A binder for this site on an SRPBCC family protein from Xanthomonadales had to grip a mostly greasy surface. Its leucines, prolines and phenylalanines offered few side-chain hydrogen bonds, leaving much to depend on shape.

Target sequence: MDINLHARQRCPGTIHQVFRCSVDPIGFPALFRGFGPIPALTQIELDQPLGVGVTRRVHSADGAMMLETVRAYDPPNRHAYTLRGIKAPLSWLVSAGHADWQFDASEQGTFVHWHYRFELTSPIIWPLAFPLLRLFMLTAMQRCLYALAHQSQLPSER

Starting binder, an 83-residue miniprotein: SPSEEFLRSFGDAVDAAIAAARERSRDRGEPEEDFELPKAFARGSLLVARRIIREEPDPERGLRLARGIYDFMLEITRLYLNQ

Co-folded model of the target and the binder:
């Protein structure tokens, strides 16, 4: 049984700028600050160029290290990956997460749609997991996209 | 029984969490709709705990798992209400 979260944001930057900021292993952790039991990201370790099948190590403020494996990579329009290695207490509720970022150019910026599908460990915990993820994880995602909109403005000429 | 007493206490804590959310809504002028997810989480936690106690063959393990859910519900409620 799955829980699907959808976050959307219009960003003023170009599609290439927005995409670049969203996949930047150095800058992206500052954009995902978490909320409540959802920890902030602190570091992303990427040892090779992104592409389908590439795995990166994702560190969070609670000391956890998780693995993200790229499922789709079509710059500047799409980036999808699977998150595994979620730590307790969230691992009691979810076994894996499947993220899918879609980017569409518009006249004055970029529309970003971030879909996160969470696999539940059991259908029994749905009444607990659904409100928790919508309250905290969806909010963390929306705040991240809001930060992305600010970070991805046109680059300095310097 | 110990399980019935625990579930009654859990229900009382859920009621207290809902009452606290209502008081915050009144005190800050926030619409009650802003608290629907926290209330659903508290109620859902009790439903899950009740189902675990009913279905777990080992009553000690069932109660231990339900106490973990209770503690988690209290922590999340505290985090939410202190924003």

All structures and outcomes were computed by comparing predicted interfaces, and none was measured.

At the start, the binder's second helix laid Leu37, Pro38, Ala40, Phe41, Val48 and Arg51 along the target's helical stretch from Ile124 to Leu135. Its third helix and tail added Phe72, Ile76, Leu79, Tyr80 and Gln83, extending the interface to the target's loop from Phe35 to Pro37. Every edit was made in the binder, on the best design so far.

## Design 1: positions 37 and 45

With Leu37 to Ile and Ser45 to Asn, the binder's predicted hold on the target loosened sharply. Leu37 had rested against the target's Pro131, Arg134 and Leu135, while Ser45, on the same helix, only grazed target Leu128. The variant could not be placed reliably, leaving no new contacts to interpret. Isoleucine branches closer to the backbone and may have fitted poorly, but either edit could have been responsible.

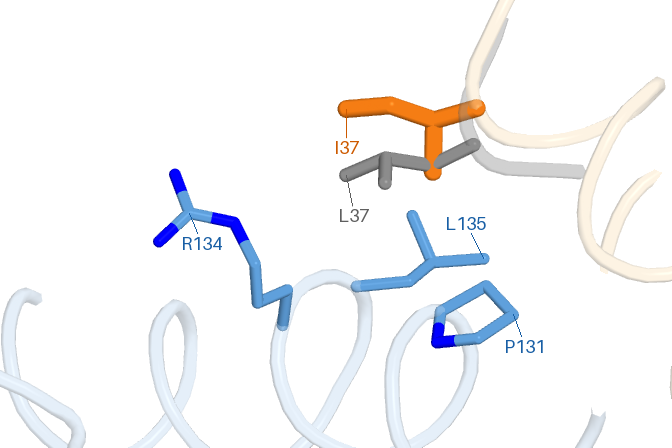
Leu37 to Ile, overlaid on the earlier pose, with the old side chain gray, the new one orange, and target Pro131, Arg134 and Leu135 blue. Throughout, dashed lines are the polar contacts of just the one model drawn; the description keeps to bonds found in a majority of the models.

## Design 2: positions 48 and 76

According to the prediction, the variant with Val48 to Gln and Ile76 to Ala bound far worse than the starting design. Val48 had covered the target's Ile125 and Pro127, and Ile76 the target's Pro37 and Phe136. No dependable binding arrangement emerged. A polar amide on the first patch, lost bulk on the second, or both may have been costly.

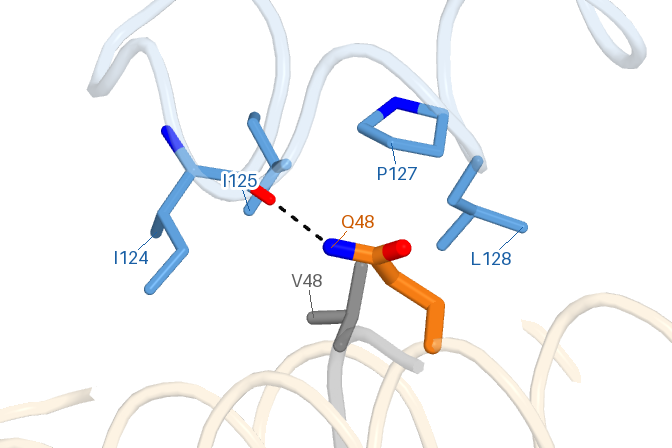
Val48 to Gln beside target Ile124, Ile125, Pro127 and Leu128.

## Design 3: positions 48 and 79

Val48 to Met and Leu79 to Ile left a much weaker predicted binder. Val48's contacts with target Ile125 and Pro127, and Leu79's with target Gly36, gave way to an uncertain placement. Both replacements were hydrophobic, which suggested that greasiness was not enough without a suitable shape.

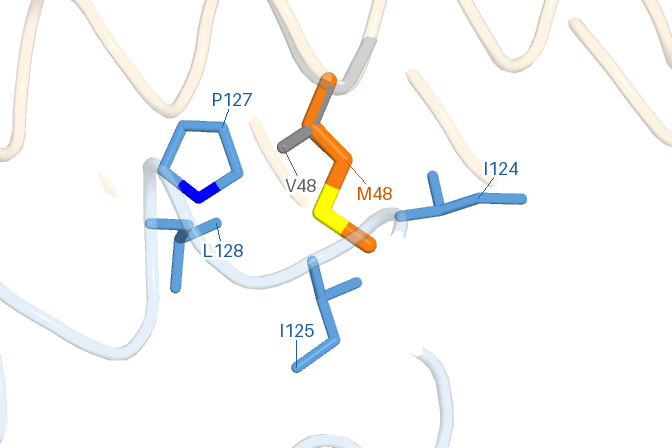
Val48 to Met, overlaid on the earlier pose, near target Ile124, Ile125, Pro127 and Leu128.

## Design 4: positions 45 and 55

With Ser45 to Gln and Glu55 to Gln, the modelled hold slackened greatly. These second-helix residues had merely brushed the target's Leu128 and Ile124, respectively, and the variant had no trustworthy placement. Such light contacts did not explain the loss, although glutamine may have needed more room than position 45 offered.

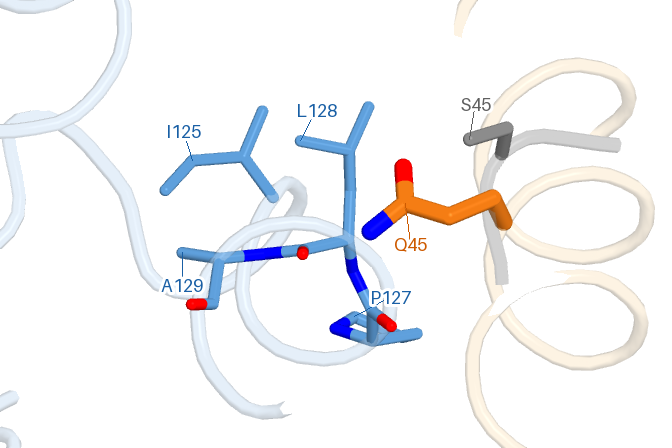
Ser45 to Gln, overlaid on the earlier pose, near target Ile125, Pro127, Leu128 and Ala129.

## Design 5: positions 37 and 61

The variant with Leu37 to Asp and Arg61 to Glu was predicted to bind far worse than the starting design, and its position on the target was unresolved. Arg61, in the third helix, had made no lasting contact, so suspicion fell on position 37. Aspartate, short and charged, was probably a poor cover for target Pro131 and Leu135, even with target Arg134 nearby.

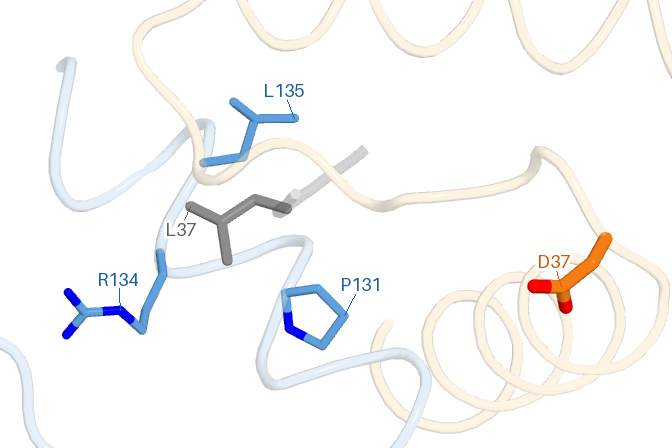
Leu37 to Asp, overlaid on the earlier pose, near target Pro131, Arg134 and Leu135.

## Design 6: positions 41 and 45

Phe41 to Leu and Ser45 to Phe made the binder much weaker in the prediction. Phe41 had spanned the target's Leu128, Pro131 and Leu132 in the middle of the site. The variant found no convincing fit, so a ring one helical turn away apparently could not stand in for the original.

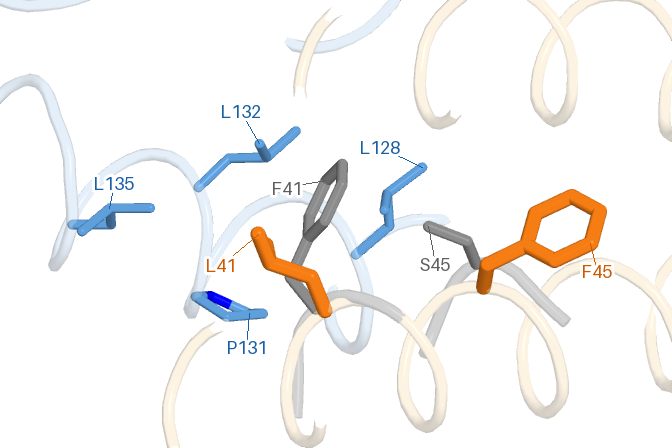
Phe41 to Leu and Ser45 to Phe beside target Leu128, Pro131, Leu132 and Leu135.

## Design 7: positions 41 and 45

With Phe41 to Leu and Ser45 to Leu, the computed hold loosened severely. The complex was again too uncertain to show contacts. Losing the broad ring against target Leu128, Pro131 and Leu132 was a plausible cause shared with design 6, but both designs also enlarged Ser45.

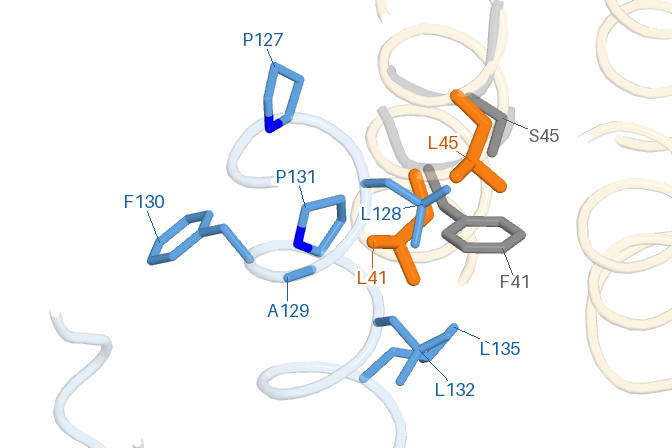
Phe41 to Leu and Ser45 to Leu, overlaid on the earlier pose, near target Pro127 through Leu132 and Leu135.

## Design 8: positions 45 and 72

According to the prediction, the variant with Ser45 to Met and Phe72 to Leu bound far worse than the starting design, which remained the best design so far. Phe72 had reached from the third helix to target Leu128 and Leu132, and the variant could not be positioned with confidence. Lost aromatic surface, crowding by methionine near target Leu128, or both could have accounted for this.

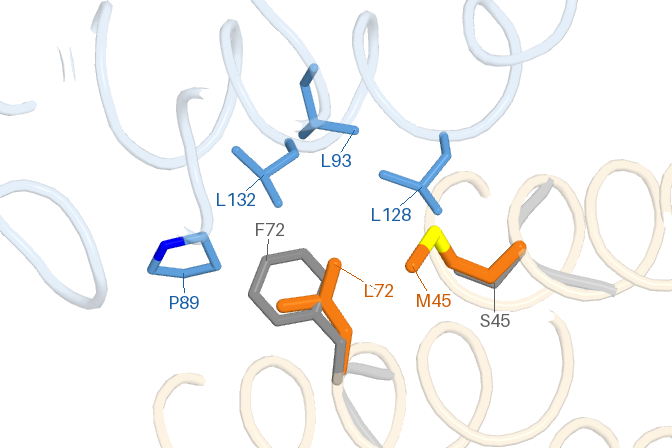
Phe72 to Leu and Ser45 to Met, overlaid on the earlier pose, near target Pro89, Leu93, Leu128 and Leu132.

## Design 9: positions 47 and 76

Leu47 to Ser and Ile76 to Ser left a much stronger predicted binder. Position 47, in the second helix, had no persistent target contact before or after. Ser76 still touched the target's Pro37 and Phe136, as isoleucine had. The gains came elsewhere: binder Phe41 now reached target Phe136, and binder Phe72 reached target Pro37 and Leu90.

A smaller residue at 76 may have let these rings settle closer, though its effect could not be separated from that of Ser47. Both edits were carried forward.

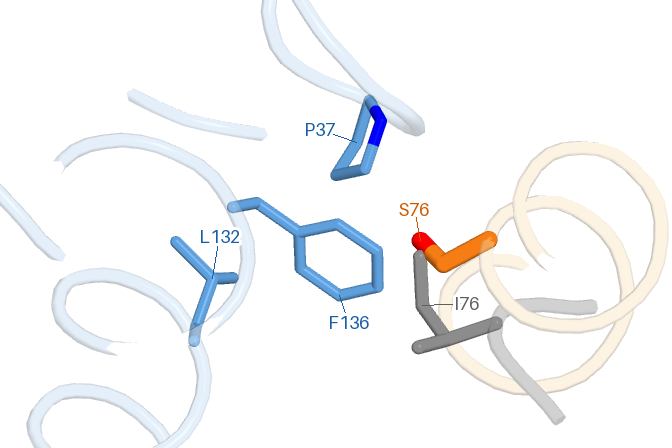
Ile76 to Ser beside target Pro37, Leu132 and Phe136.

## Design 10: positions 37 and 76

With Leu37 to Ile and Ser76 to Leu, the predicted hold became far looser than in design 9. Ile37 kept target Leu135 but lost target Pro131 and Arg134. Leu76 added target Leu132, yet the binder's Phe41, Phe72 and Tyr80 lost the target's Phe136, Leu90 and Phe35, respectively. Extra bulk may have gained a local contact while propping the surrounding surfaces apart.

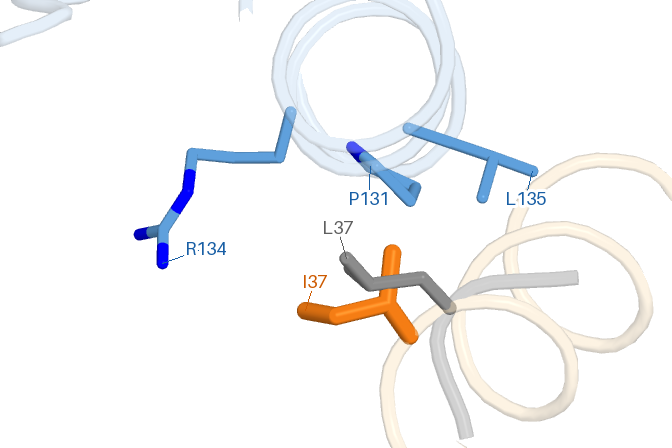
Leu37 to Ile beside target Pro131, Arg134 and Leu135.

## Design 11: positions 51 and 76

The variant with Arg51 to Ser and Ser76 to Phe was predicted to bind far worse than the best design so far. It had no reliable placement. Serine was probably too short to replace Arg51 against target Ile124, and phenylalanine may have crowded target Pro37 and Phe136, where Ser76 had fitted.

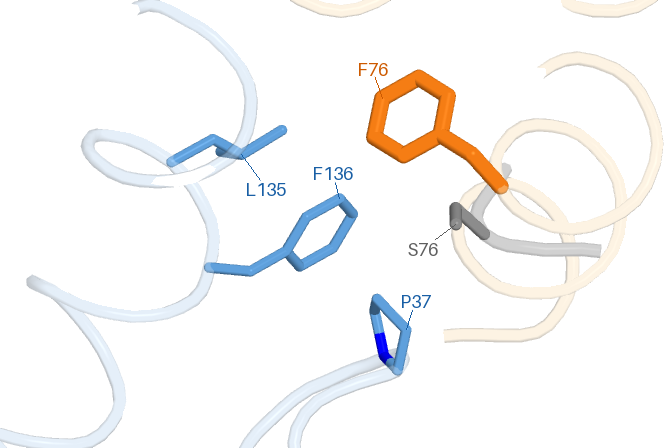
Ser76 to Phe beside target Pro37, Leu135 and Phe136.

## Design 12: positions 41 and 79

Phe41 to Leu and Leu79 to Arg left the modelled binder far weaker, with no settled position on the target. Phe41 had been touching target Leu128, Pro131, Leu132 and Phe136, and Leu79 had lain against target Gly36. Ser45 was unchanged this time, strengthening the case that the ring mattered, although arginine could also have contributed.

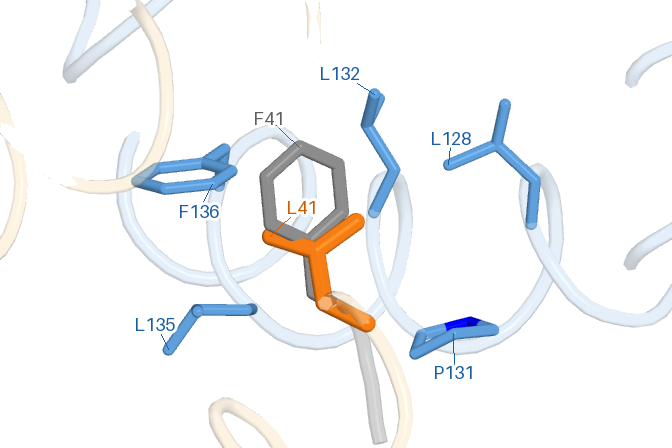
Phe41 to Leu beside target Leu128, Pro131, Leu132, Leu135 and Phe136.

## Design 13: positions 79 and 83

With Leu79 to Lys and Gln83 to Asp, the predicted hold tightened. Lys79 kept the contact with target Gly36, plausibly through its long hydrocarbon stem. At the binder's tip, Asp83 stayed against target Phe35 and exchanged glutamine's hydrogen bond to the backbone of target Gly36 for a salt bridge with target Arg143. That charge pair was a likely source of the gain, though neither edit was tested alone. Both were carried forward.

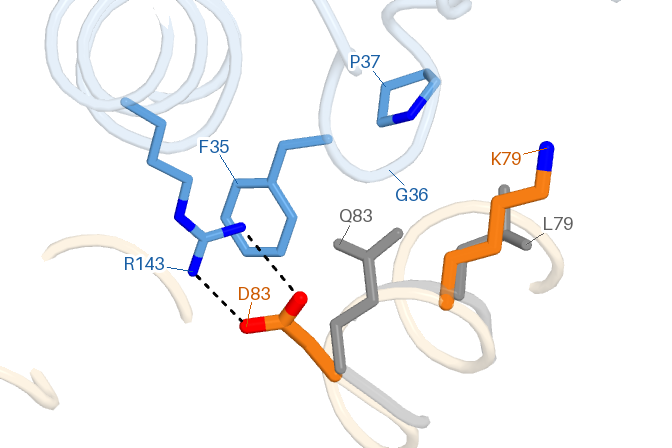
Gln83 to Asp and Leu79 to Lys beside target Phe35, Gly36, Pro37 and Arg143.

## Design 14: positions 3 and 75

According to the prediction, the variant with Ser3 to Ala and Glu75 to Ser bound about as well as design 13. Neither position 3, in the first helix, nor position 75, in the third, engaged the target consistently before or after, which probably explained the tolerance. The edits were not kept.

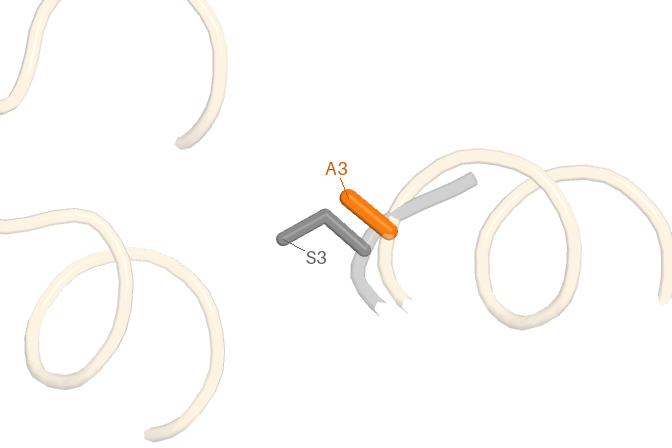
Ser3 to Ala, with no target residue close enough to be drawn.

## Design 15: positions 37 and 83

Leu37 to Glu and Asp83 to Val produced a far weaker predicted binder that could not be placed with any certainty. Glutamate put a charge where leucine had covered target Pro131 and Leu135, while valine could not form the salt bridge with target Arg143. Either edit might have done the damage.

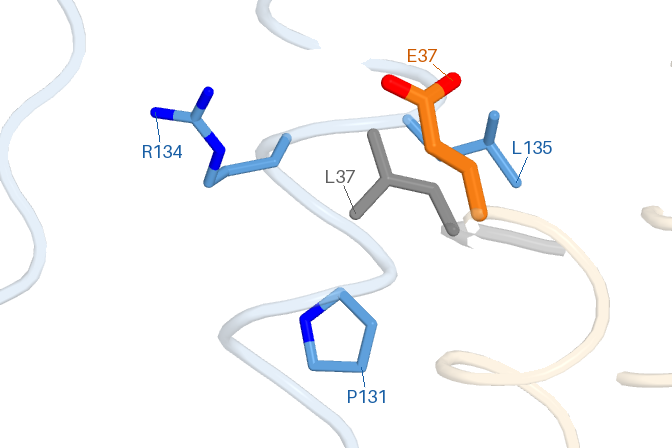
Leu37 to Glu beside target Pro131, Arg134 and Leu135.

## Design 16: positions 51 and 79

With Arg51 to Met and Lys79 to Met, the computed hold weakened greatly. Met51 still touched target Ile124 and Met79 still touched target Gly36, so the contacts did not explain the result. Both edits removed a positive charge, which may have mattered in some other way.

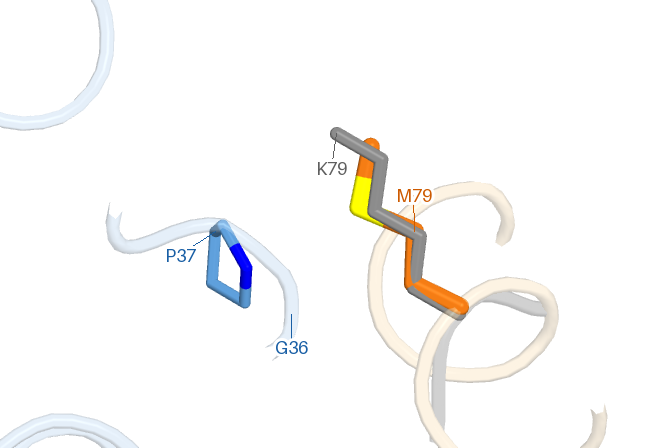
Lys79 to Met beside target Gly36 and Pro37.

## Design 17: positions 47 and 76

The variant with Ser47 to Glu and Ser76 to Thr was predicted to bind much like the best design so far. Glu47 reached target Pro127, and Thr76 kept target Pro37 and Phe136. The binder's Ser45, Val48 and Phe72 gained packing against the target's Leu128, Ile124 and Leu93, respectively, but binder Phe41 lost target Phe136. Gains and losses apparently balanced, and the edits were not kept.

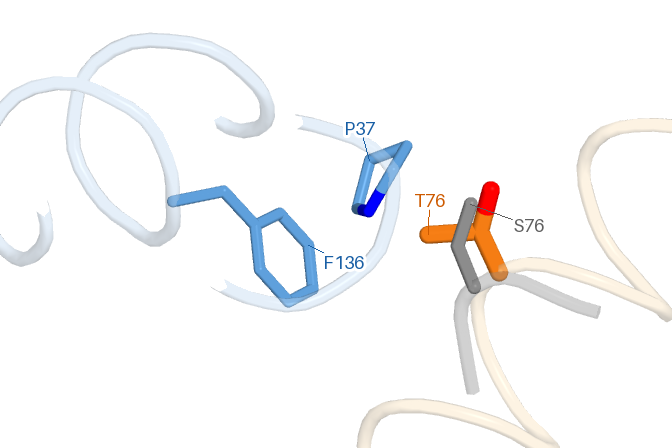
Ser76 to Thr beside target Pro37 and Phe136.

## What the target wanted

The best design overall was design 13, predicted to bind far better than the start. It carried Leu47 to Ser, Ile76 to Ser, Leu79 to Lys and Gln83 to Asp.

Final sequence: SPSEEFLRSFGDAVDAAIAAARERSRDRGEPEEDFELPKAFARGSLSVARRIIREEPDPERGLRLARGIYDFMLESTRKYLND

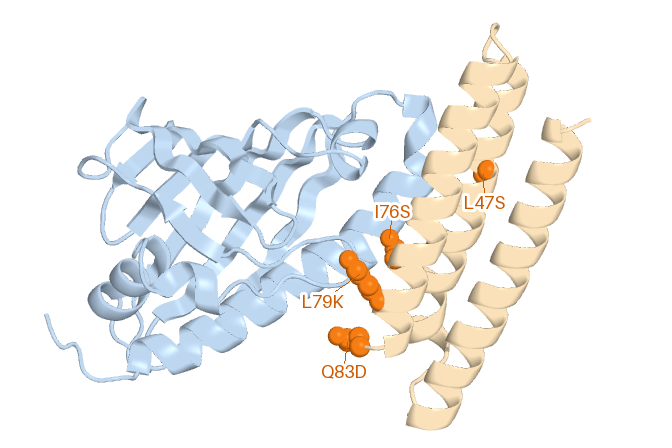
The final complex, with the target pale blue, the binder pale orange and the side chains that differ from the start as orange spheres.

The predictions favored an interface built around the binder's aromatic rings: Phe41 against target Leu128, Pro131, Leu132 and Phe136; Phe72 against target Pro37, Pro89, Leu90 and Leu132; and Tyr80 against target Phe35, Leu135 and Phe136. Binder Leu37 and Val48 extended this nonpolar surface, along with the unedited Pro38 and Ala40. Position 76 fared best with a small hydroxyl-bearing residue, serine or threonine. At the rim, the predictions favored charged binder residues: Arg51, Lys79, and Asp83 within reach of target Arg143.

Because edits came in pairs, these preferences remained inferences. The predictions disfavored designs that traded Phe41 or Phe72 for leucine, put isoleucine or an acid at 37, enlarged Ser45 or Val48, replaced Arg51, or filled position 76 with a bulky hydrophobic side chain.